# Mutations at the interface of a nanobody and a NUDIX domain protein

The target was a NUDIX domain-containing protein from Rhodobacterales, possibly represented here by only one domain. Its site comprised strand residues Arg59 to Gly65 and Leu80 to Arg82, helical residues Arg128 to Leu130, and loop residues Leu10, Arg17 and Leu131.

Target sequence: MIYKACPVALHPDGAPRRVPVFEHPLAGLQLVKGTVRAGEDPTRAAARELFEESGLETRAAIPLGQSDGIVAGERWHFALCRIAPPVRERWQHHCADDGGHLFKFHWIALDEPSDLPAPFDAALAQMRALL

Starting nanobody (VHH, 112 residues): EVQLVESGGGLVQAGGSLRLSCVASGIAFSRLVMAWYRQPPGNERDWVATITVRNKNYADSVKGRFTVSRDNAKNTLYLQMNSLEPEDTATYYCWDFHYDIWGQGTLVTVSS

Backbone model:
Amino acid sequence: MIYKACPVALHPDGAPRRVPVFEHPLAGLQLVKGTVRAGEDPTRAAARELFEESGLETRAAIPLGQSDGIVAGERWHFALCRIAPPVRERWQHHCADDGGHLFKFHWIALDEPSDLPAPFDAALAQMRALL
Amino acid sequence: EVQLVESGGGLVQAGGSLRLSCVASGIAFSRLVMAWYRQPPGNERDWVATITVRNKNYADSVKGRFTVSRDNAKNTLYLQMNSLEPEDTATYYCWDFHYDIWGQGTLVTVSS
Repeated sequence: MIYKACPVALHPDGAPRRVPVFEHPLAGLQLVKGTVRAGEDPTRAAARELFEESGLETRAAIPLGQSDGIVAGERWHFALCRIAPPVRERWQHHCADDGGHLFKFHWIALDEPSDLPAPFDAALAQMRALL
Repeated sequence: EVQLVESGGGLVQAGGSLRLSCVASGIAFSRLVMAWYRQPPGNERDWVATITVRNKNYADSVKGRFTVSRDNAKNTLYLQMNSLEPEDTATYYCWDFHYDIWGQGTLVTVSS
């Protein structure tokens, strides 16, 4: 069983509810997620991955729930991450993983259809179900 | 102004039950993401339970024994604690995610 952390970072403006997505230069549109390290608290892992991939700093994080239905053989822990205003509507972040990539971030409406491919479309649906 | 006030703590024997309340004022309660935390004596504050509009989630140590709920008409969050153990001794806090506010806490002591 591989353990993944998926931060649910809500835009502080509140309505509509929005979460960050990024354009990976090689893999396309994604949600932030990452592997929970051995011995690491999954909620802290979610906040860590959010910072590493997006630069967003988490003021508070709480566990929302888990799902085994996103990717076969993986358990995804979802954590709600409070982001304090002001936040940028679009930004770029250099992520050092895989030799370094420039991720282009923007916000999407949580409750509306998205262009996210599998498995991120299922992850977004799980975010809706947990909130 | 937004305030949270916990109550219902006290002394209880192991195996017993308590129901904690957290009354919210100054906010529209029904759409909040709220949580219970506890701080054992001399220790860090630990997450206990989360309640959202659609879901409830619990720490493994309390799963099956504790139930979080809310009464939107009374602006009150509850924590029903059953089968209490001495390790549940702590000050219990409610917390609101949106406003990032804490109550003052209510002490629960579980005697053996």

All structures and binding effects were computed, so even plausible ones remain unmeasured predictions. Residues are numbered sequentially along each chain, without an antibody scheme. Each trial was built on and compared with the parent, the best design up to that point.

In the starting model, the binder's CDR2 lay against target Pro63, Leu64, Leu130 and Leu131, while CDR3 covered Ala60, Ile62 and Leu80 to Arg82. Binder Val33 in CDR1 rested on target Leu80, and framework residues Tyr37 and Trp47 met target Ile62 and Pro63, respectively.

## CDR2 and the edges of the site

In trial 1, Phe29Ala/Val53Pro/Asn57Gln left predicted binding essentially unchanged relative to the parent. Position 29 in CDR1 had no stable target contact with either side chain, and Pro53 in CDR2 grazed target Leu131 as valine had. Gln57, also in CDR2, kept the contact with target Leu64 and reached Gly65, with no evident net benefit. The starting design remained the parent.

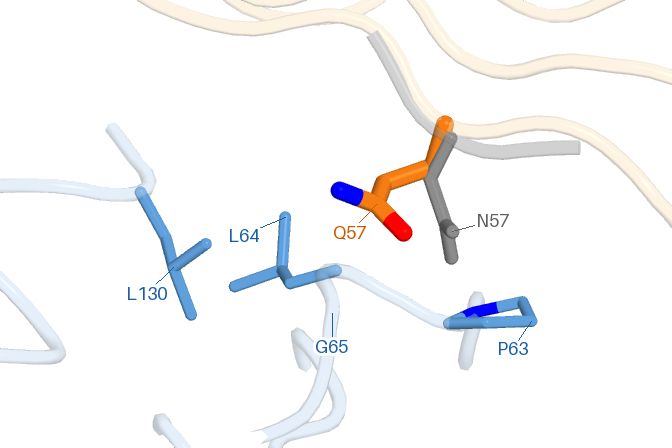
Binder Asn57Gln near target Pro63, Leu64, Gly65 and Leu130, with the old side chain in gray, the new one in orange and target residues in blue. The close-ups each come from a single predicted structure, whose polar contacts are dashed; the text follows the consensus of the predictions, so the two can differ.

With Arg54Val in place in trial 2, predicted binding was far weaker than for the parent. Arg54 in CDR2 had packed against target Leu131 while lying near the like charge of target Arg17. Valine removed that potential repulsion, but the variant could not be placed reliably on the target and was discarded.

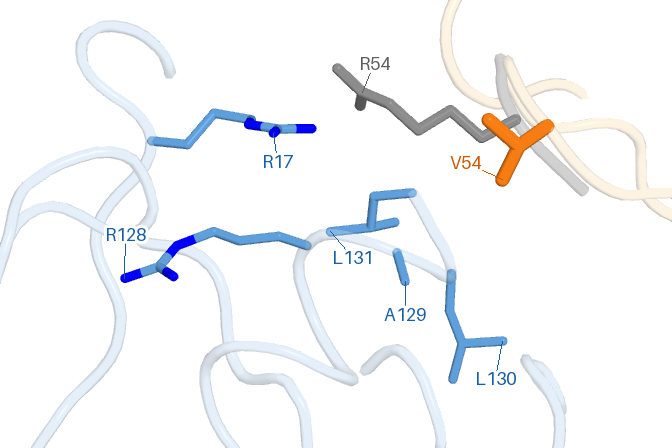
Binder Arg54Val beside target Arg17 and Arg128 to Leu131.

Asp100Thr, in trial 3, was probably a neutral change according to the prediction. Asp100 in CDR3 had packed on target Arg82 and formed a salt bridge with it. Threonine retained only the packing, which suggested that the charge pair contributed little in this parent. Aspartate was kept.

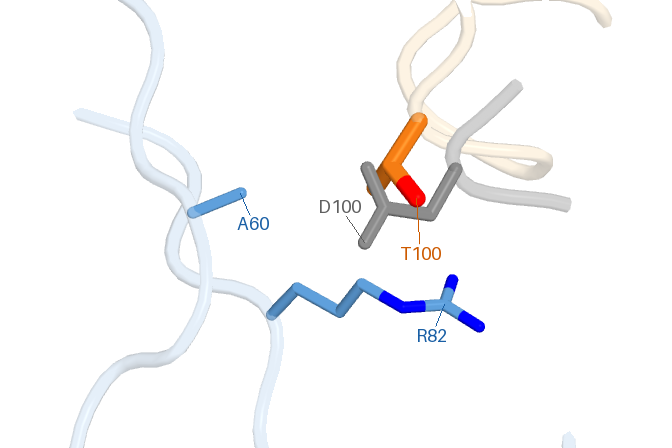
Binder Asp100Thr near target Ala60 and Arg82.

In trial 4, Arg54Tyr greatly weakened predicted binding relative to the parent. An aromatic ring could in principle have covered target Leu131 and paired with the cation of target Arg17, but no dependable binding arrangement emerged. The mutation was dropped.

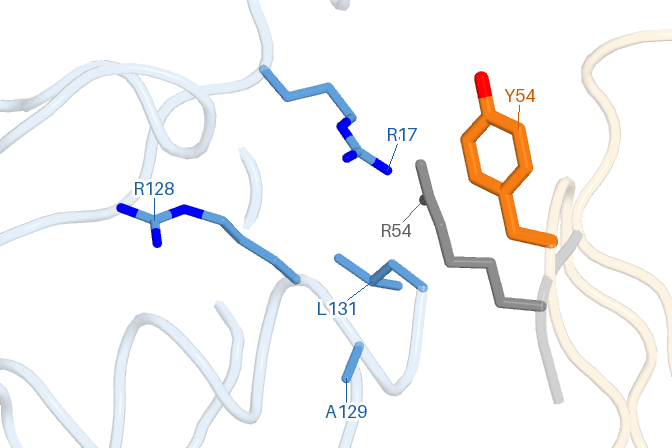
Binder Arg54Tyr beside target Arg17, Arg128, Ala129 and Leu131.

With Thr52Lys/Arg54Leu/Asn57Ser in trial 5, computed binding was much weaker than for the parent. All of these mutations lay in CDR2, where Thr52 had hydrogen-bonded to the backbone of target Leu130, Thr52 and Arg54 had packed on Leu131, and Asn57 had rested on Leu64. The modelled complex was too uncertain to show what replaced those contacts or which mutation was responsible, and none was retained.

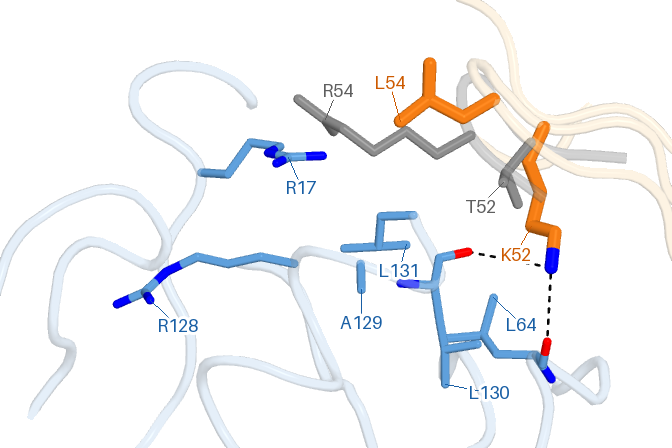
Binder Thr52Lys and Arg54Leu among target Arg17, Leu64 and Arg128 to Leu131.

Trial 6, Thr50Ile/Thr52Val/Asp100Ile, gave what was predicted to be a worse binder. The CDR2 threonines had hydrogen-bonded to the target backbone, Thr50 at Pro63 and Thr52 at Leu130. Lacking hydroxyls, Ile50 and Val52 only packed, on target Ile62 and Leu131, respectively. Ile100 left target Arg82 for Arg59 and Ala60, and binder Arg54 lost contact with Leu131.

Binder Trp47 gained packing on target Ile62, and binder Asn55 a hydrogen bond to the Ala129 backbone. These gains apparently did not offset the losses, although no single mutation could be blamed. The parent was kept.

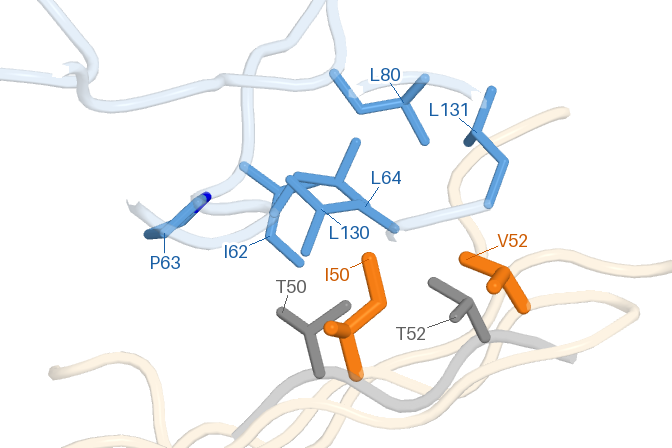
Binder Thr50Ile and Thr52Val near target Ile62 to Leu64, Leu80, Leu130 and Leu131.

In trial 7, Arg54Phe sharply weakened predicted binding relative to the parent and was rejected. As with tyrosine, no credible complex was obtained in place of the one where arginine packed on target Leu131. The tyrosine hydroxyl was therefore unlikely to explain the earlier result.

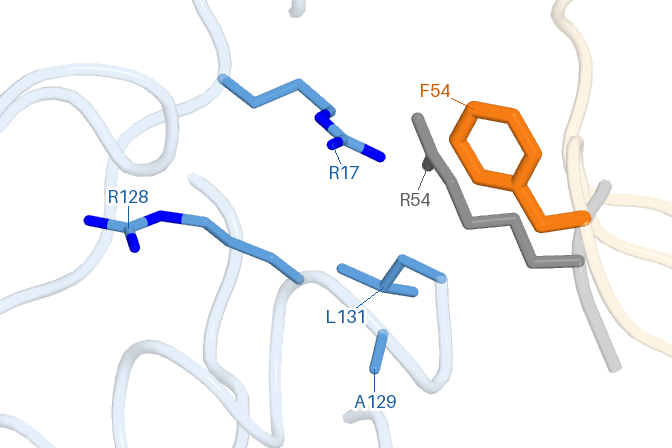
Binder Arg54Phe beside target Arg17, Arg128, Ala129 and Leu131.

With Asn57Lys in trial 8, expected binding was far weaker than for the parent. Asn57 had packed on target Leu64, whereas the lysine variant had no well-defined position on the target. A long, charged side chain may have been ill suited to this nonpolar neighbor, though no contacts were available to confirm it. Asparagine stayed.

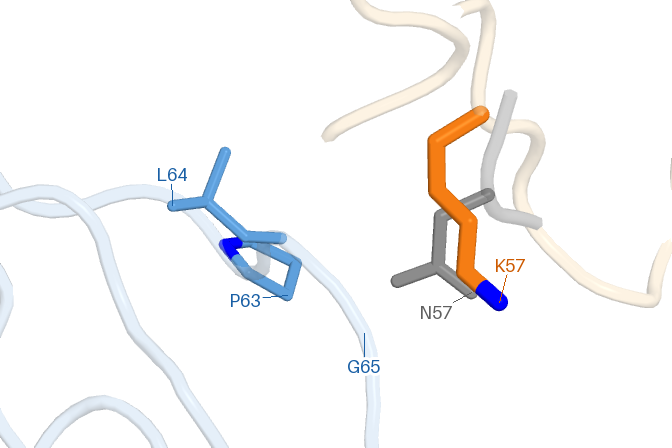
Binder Asn57Lys near target Pro63, Leu64 and Gly65.

Arg54Leu alone, in trial 9, was predicted to make a much worse binder and was set aside. Leucine was chemically a reasonable partner for target Leu131, yet the binding geometry was again unresolved. Every hydrophobic or aromatic replacement of Arg54 tried in this parent had behaved alike, for reasons the contacts did not reveal.

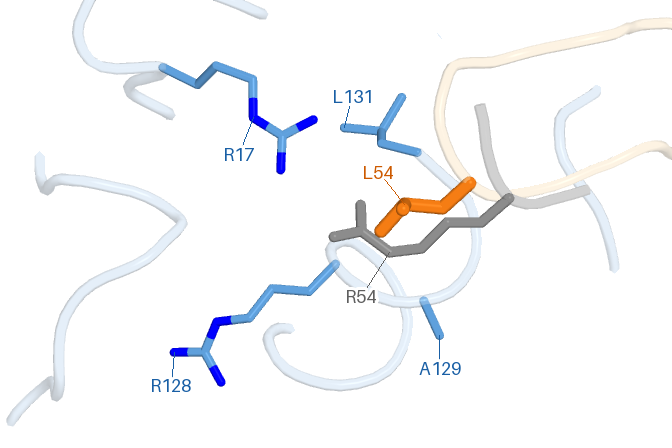
Binder Arg54Leu beside target Arg17, Arg128, Ala129 and Leu131.

## CDR3, CDR2 and the target strands

In trial 10, Phe97Tyr improved predicted binding relative to the parent. Phe97 in CDR3 had packed on target Leu80, Cys81 and Arg82. Tyr97 gave up the Cys81 contact, kept the others and formed a hydrogen bond from its own backbone to Arg82. Because that bond did not use the added hydroxyl, the benefit may have come from a subtle reseating of the loop. This variant became the parent.

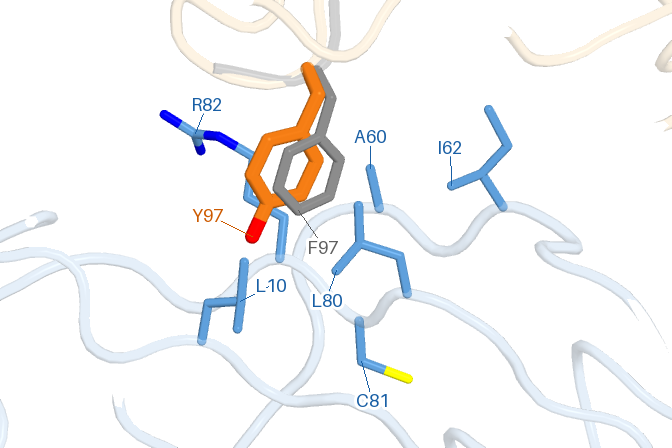
Binder Phe97Tyr among target Leu10, Ala60, Ile62 and Leu80 to Arg82.

With Val33Leu/Val53Ser/Asn57His in trial 11, modelled binding was weaker than for the parent. Leu33 still packed on target Leu80. In this parent, Val53 made a backbone-to-backbone hydrogen bond with target Leu131, but Ser53 only brushed Leu131 and Arg17. His57 stayed on target Leu64 and added hydrogen bonds to the backbone of Leu64 and Leu130.

Elsewhere, binder Asn55 gained bonds to the target backbone at Ala129 and Leu130, and binder Trp95 reached Arg82. However, binder Thr50 and Thr52 lost their hydrogen bonds, and Asp100 its salt bridge. The new polar contacts seemed a poor exchange for the old ones, and the combination was discarded.

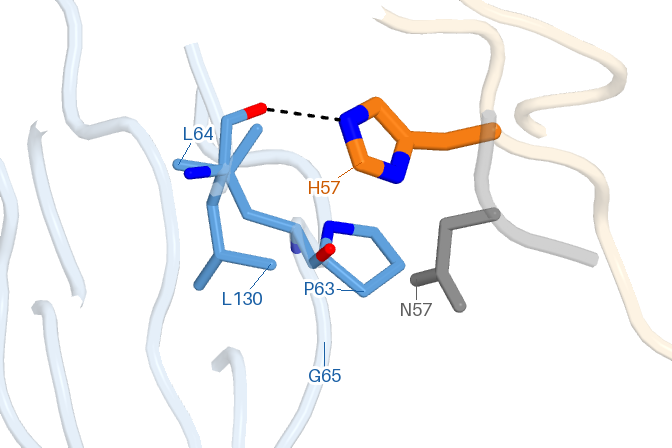
Binder Asn57His near target Pro63, Leu64, Gly65 and Leu130.

Thr50Val/Tyr97Asn/Tyr99Gly, in trial 12, probably made a worse binder, judging by the prediction. Val50 kept threonine's packing on target Ile62 but could not hydrogen-bond to the Pro63 backbone, which binder Asn57 now engaged. Asn97 preserved the packing and backbone hydrogen bond with target Arg82 but lost Leu80. In CDR3, Gly99 lightly touched Arg82, whereas Tyr99 had made no consistent contact. Loss of the Thr50 hydroxyl, loss of the ring at 97 or added loop flexibility could each have contributed. The parent was unchanged.

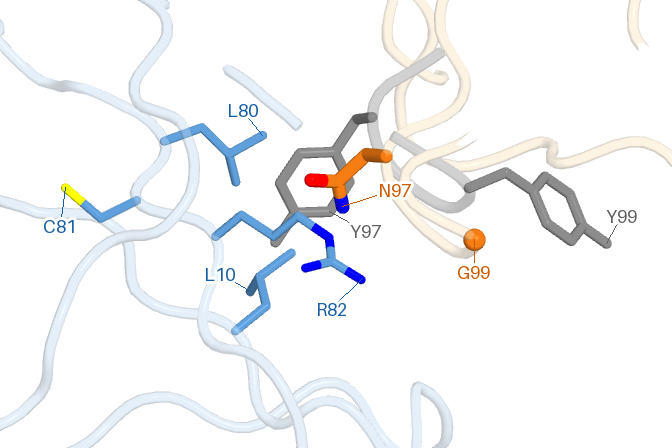
Binder Tyr97Asn and Tyr99Gly near target Leu10 and Leu80 to Arg82.

## CDR1, CDR2 and the target leucines

In trial 13, Phe29Gly/Arg31Leu/Asn57Val improved predicted binding relative to the parent. CDR1 positions 29 and 31 had no persistent target contact before or after. Val57 packed on target Leu64 as asparagine had, now with a nonpolar side chain that plausibly suited the leucine better. An indirect effect of the CDR1 mutations could not be excluded, and all three were carried into the new parent.

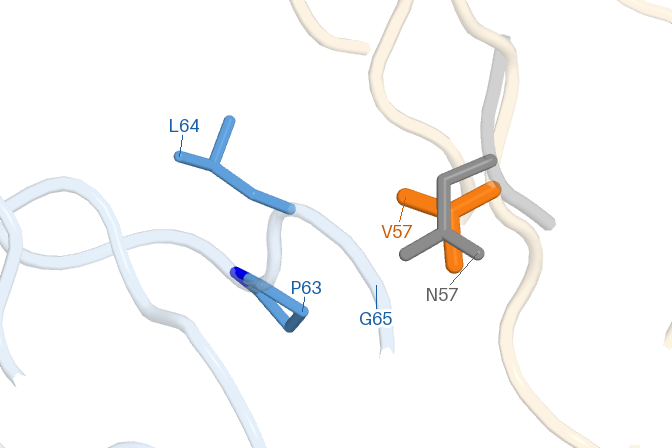
Binder Asn57Val near target Pro63, Leu64 and Gly65.

With Thr52Val in trial 14, predicted binding was far weaker than for the parent. Valine, nearly the same shape as threonine, still packed on target Leu131 but lost the hydrogen bond to the Leu130 backbone. Binder Arg54 also lost the Ala129 packing and backbone-to-backbone bond with Leu131 that it had in this parent, and binder Asn55 came away from Leu130. The hydroxyl thus appeared to anchor the surrounding CDR2 loop against the end of the target helix. Thr52 was retained.

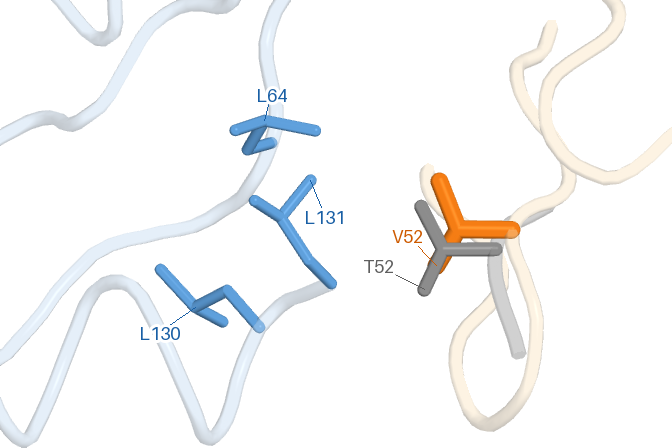
Binder Thr52Val near target Leu64, Leu130 and Leu131.

Val33Ala, in trial 15, was predicted to give a better binder. Val33 in CDR1 had packed on target Leu80, whereas alanine made only glancing contact with Leu80 and Ile62. The reduced contact did not itself explain the gain, but a smaller side chain may have let neighboring residues settle more comfortably. Ala33 was carried forward.

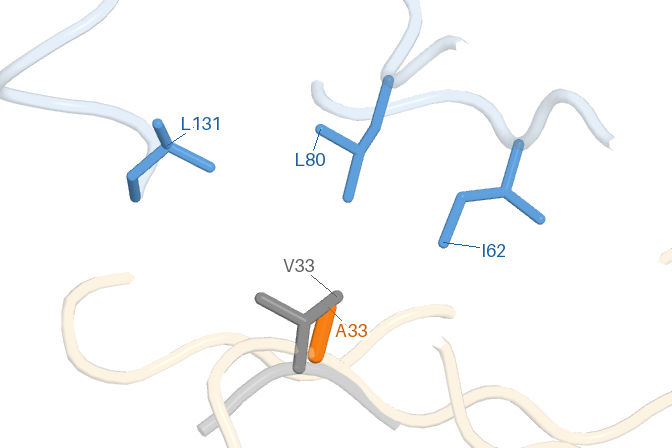
Binder Val33Ala near target Ile62, Leu80 and Leu131.

## Around target Arg82, Ile62 and Leu131

In trial 16, Asp100Tyr greatly weakened predicted binding relative to the parent and was rejected. Tyrosine lost both the salt bridge and the packing with target Arg82, lying instead on Arg59 and Ala60, while binder Val57 gained contact with Gly65. Ile100 had shifted in the same way. Since uncharged threonine had been tolerated in an earlier parent, bulk and displacement from Arg82 were likelier causes than the loss of charge alone.

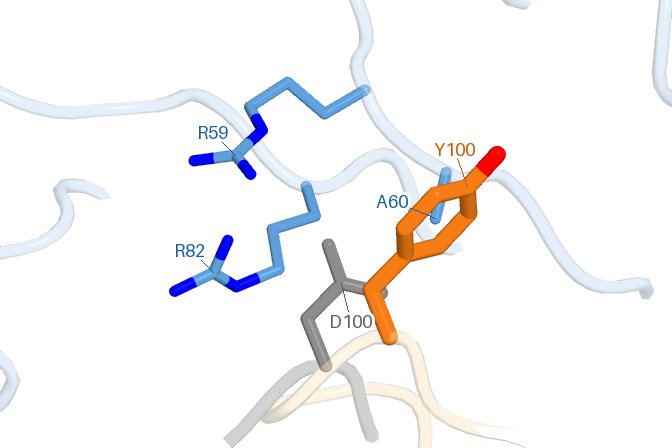
Binder Asp100Tyr near target Arg59, Ala60 and Arg82.

With Ala35Val in trial 17, computed binding was about the same as for the parent. Ala35 in CDR1 had only skimmed target Ile62. Valine packed against it, but binder Tyr37 lost its own Ile62 contact, so one contact seemingly replaced another. Alanine was kept.

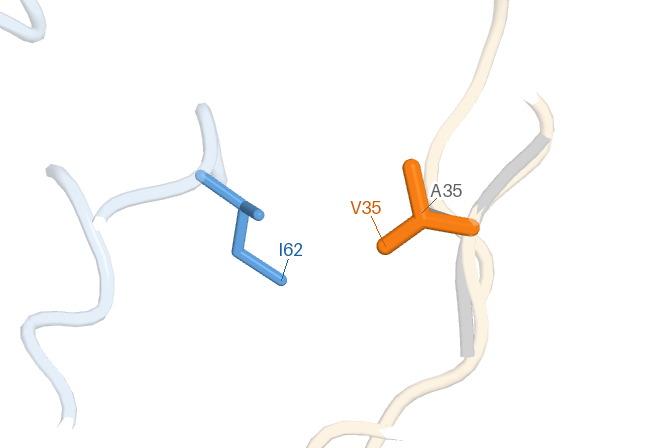
Binder Ala35Val beside target Ile62.

Arg54Leu, revisited in trial 18, was predicted to be probably a neutral change. Leucine reproduced arginine's packing on target Ala129 and Leu131 and its backbone-to-backbone hydrogen bond with Leu131, none of which required a charge. The contrast with trial 9 suggested that the intervening mutations had made the modelled complex less dependent on this side chain. The parent retained Arg54.

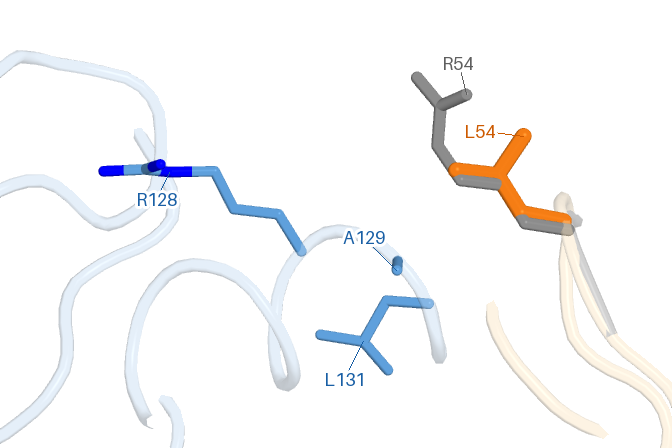
Binder Arg54Leu beside target Arg128, Ala129 and Leu131.

## The complete interface

The best design was that of trial 15, carrying Phe29Gly/Arg31Leu/Val33Ala/Asn57Val/Phe97Tyr. Its predicted binding was far better than that of the starting nanobody, and its interface was modelled with confidence.

Final sequence: EVQLVESGGGLVQAGGSLRLSCVASGIAGSLLAMAWYRQPPGNERDWVATITVRNKVYADSVKGRFTVSRDNAKNTLYLQMNSLEPEDTATYYCWDYHYDIWGQGTLVTVSS

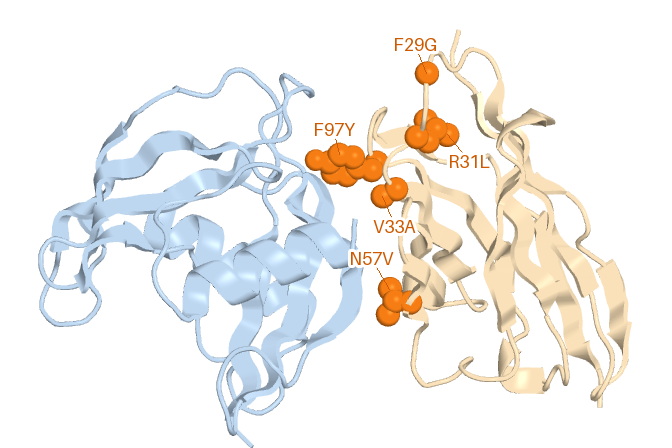
The whole final complex, with the target in pale blue, the binder in pale orange and side chains that differ from the start as orange spheres.

The predictions favored a binder that covered the target's nonpolar residues while hydrogen-bonding to the backbone beside them. Binder Tyr37, Trp47 and Trp95, which were never varied, covered target Ala60, Ile62 and Pro63, and binder Leu32 met Leu131. In CDR2, the clearest preference was for threonine at 52, bonded to the target Leu130 backbone. Thr50 served similarly at Pro63, though it was only tested in combinations. Binder Asn55 bonded to the target Leu64 backbone and packed on Leu130. Position 54 packed on target Ala129 and Leu131, and arginine was the safer choice there because leucine was tolerated only in the improved design.

Elsewhere, the predictions favored a small residue at binder position 33, tyrosine at 97 against target Leu80 and Arg82, and a compact polar residue at 100, also against Arg82. Valine at 57 was compatible with target Leu64, although its contribution was not isolated. The predictions argued against removing the Thr52 hydroxyl, placing lysine at 57, putting a bulky residue at 100, or replacing Arg54 before the rest of the interface was well established.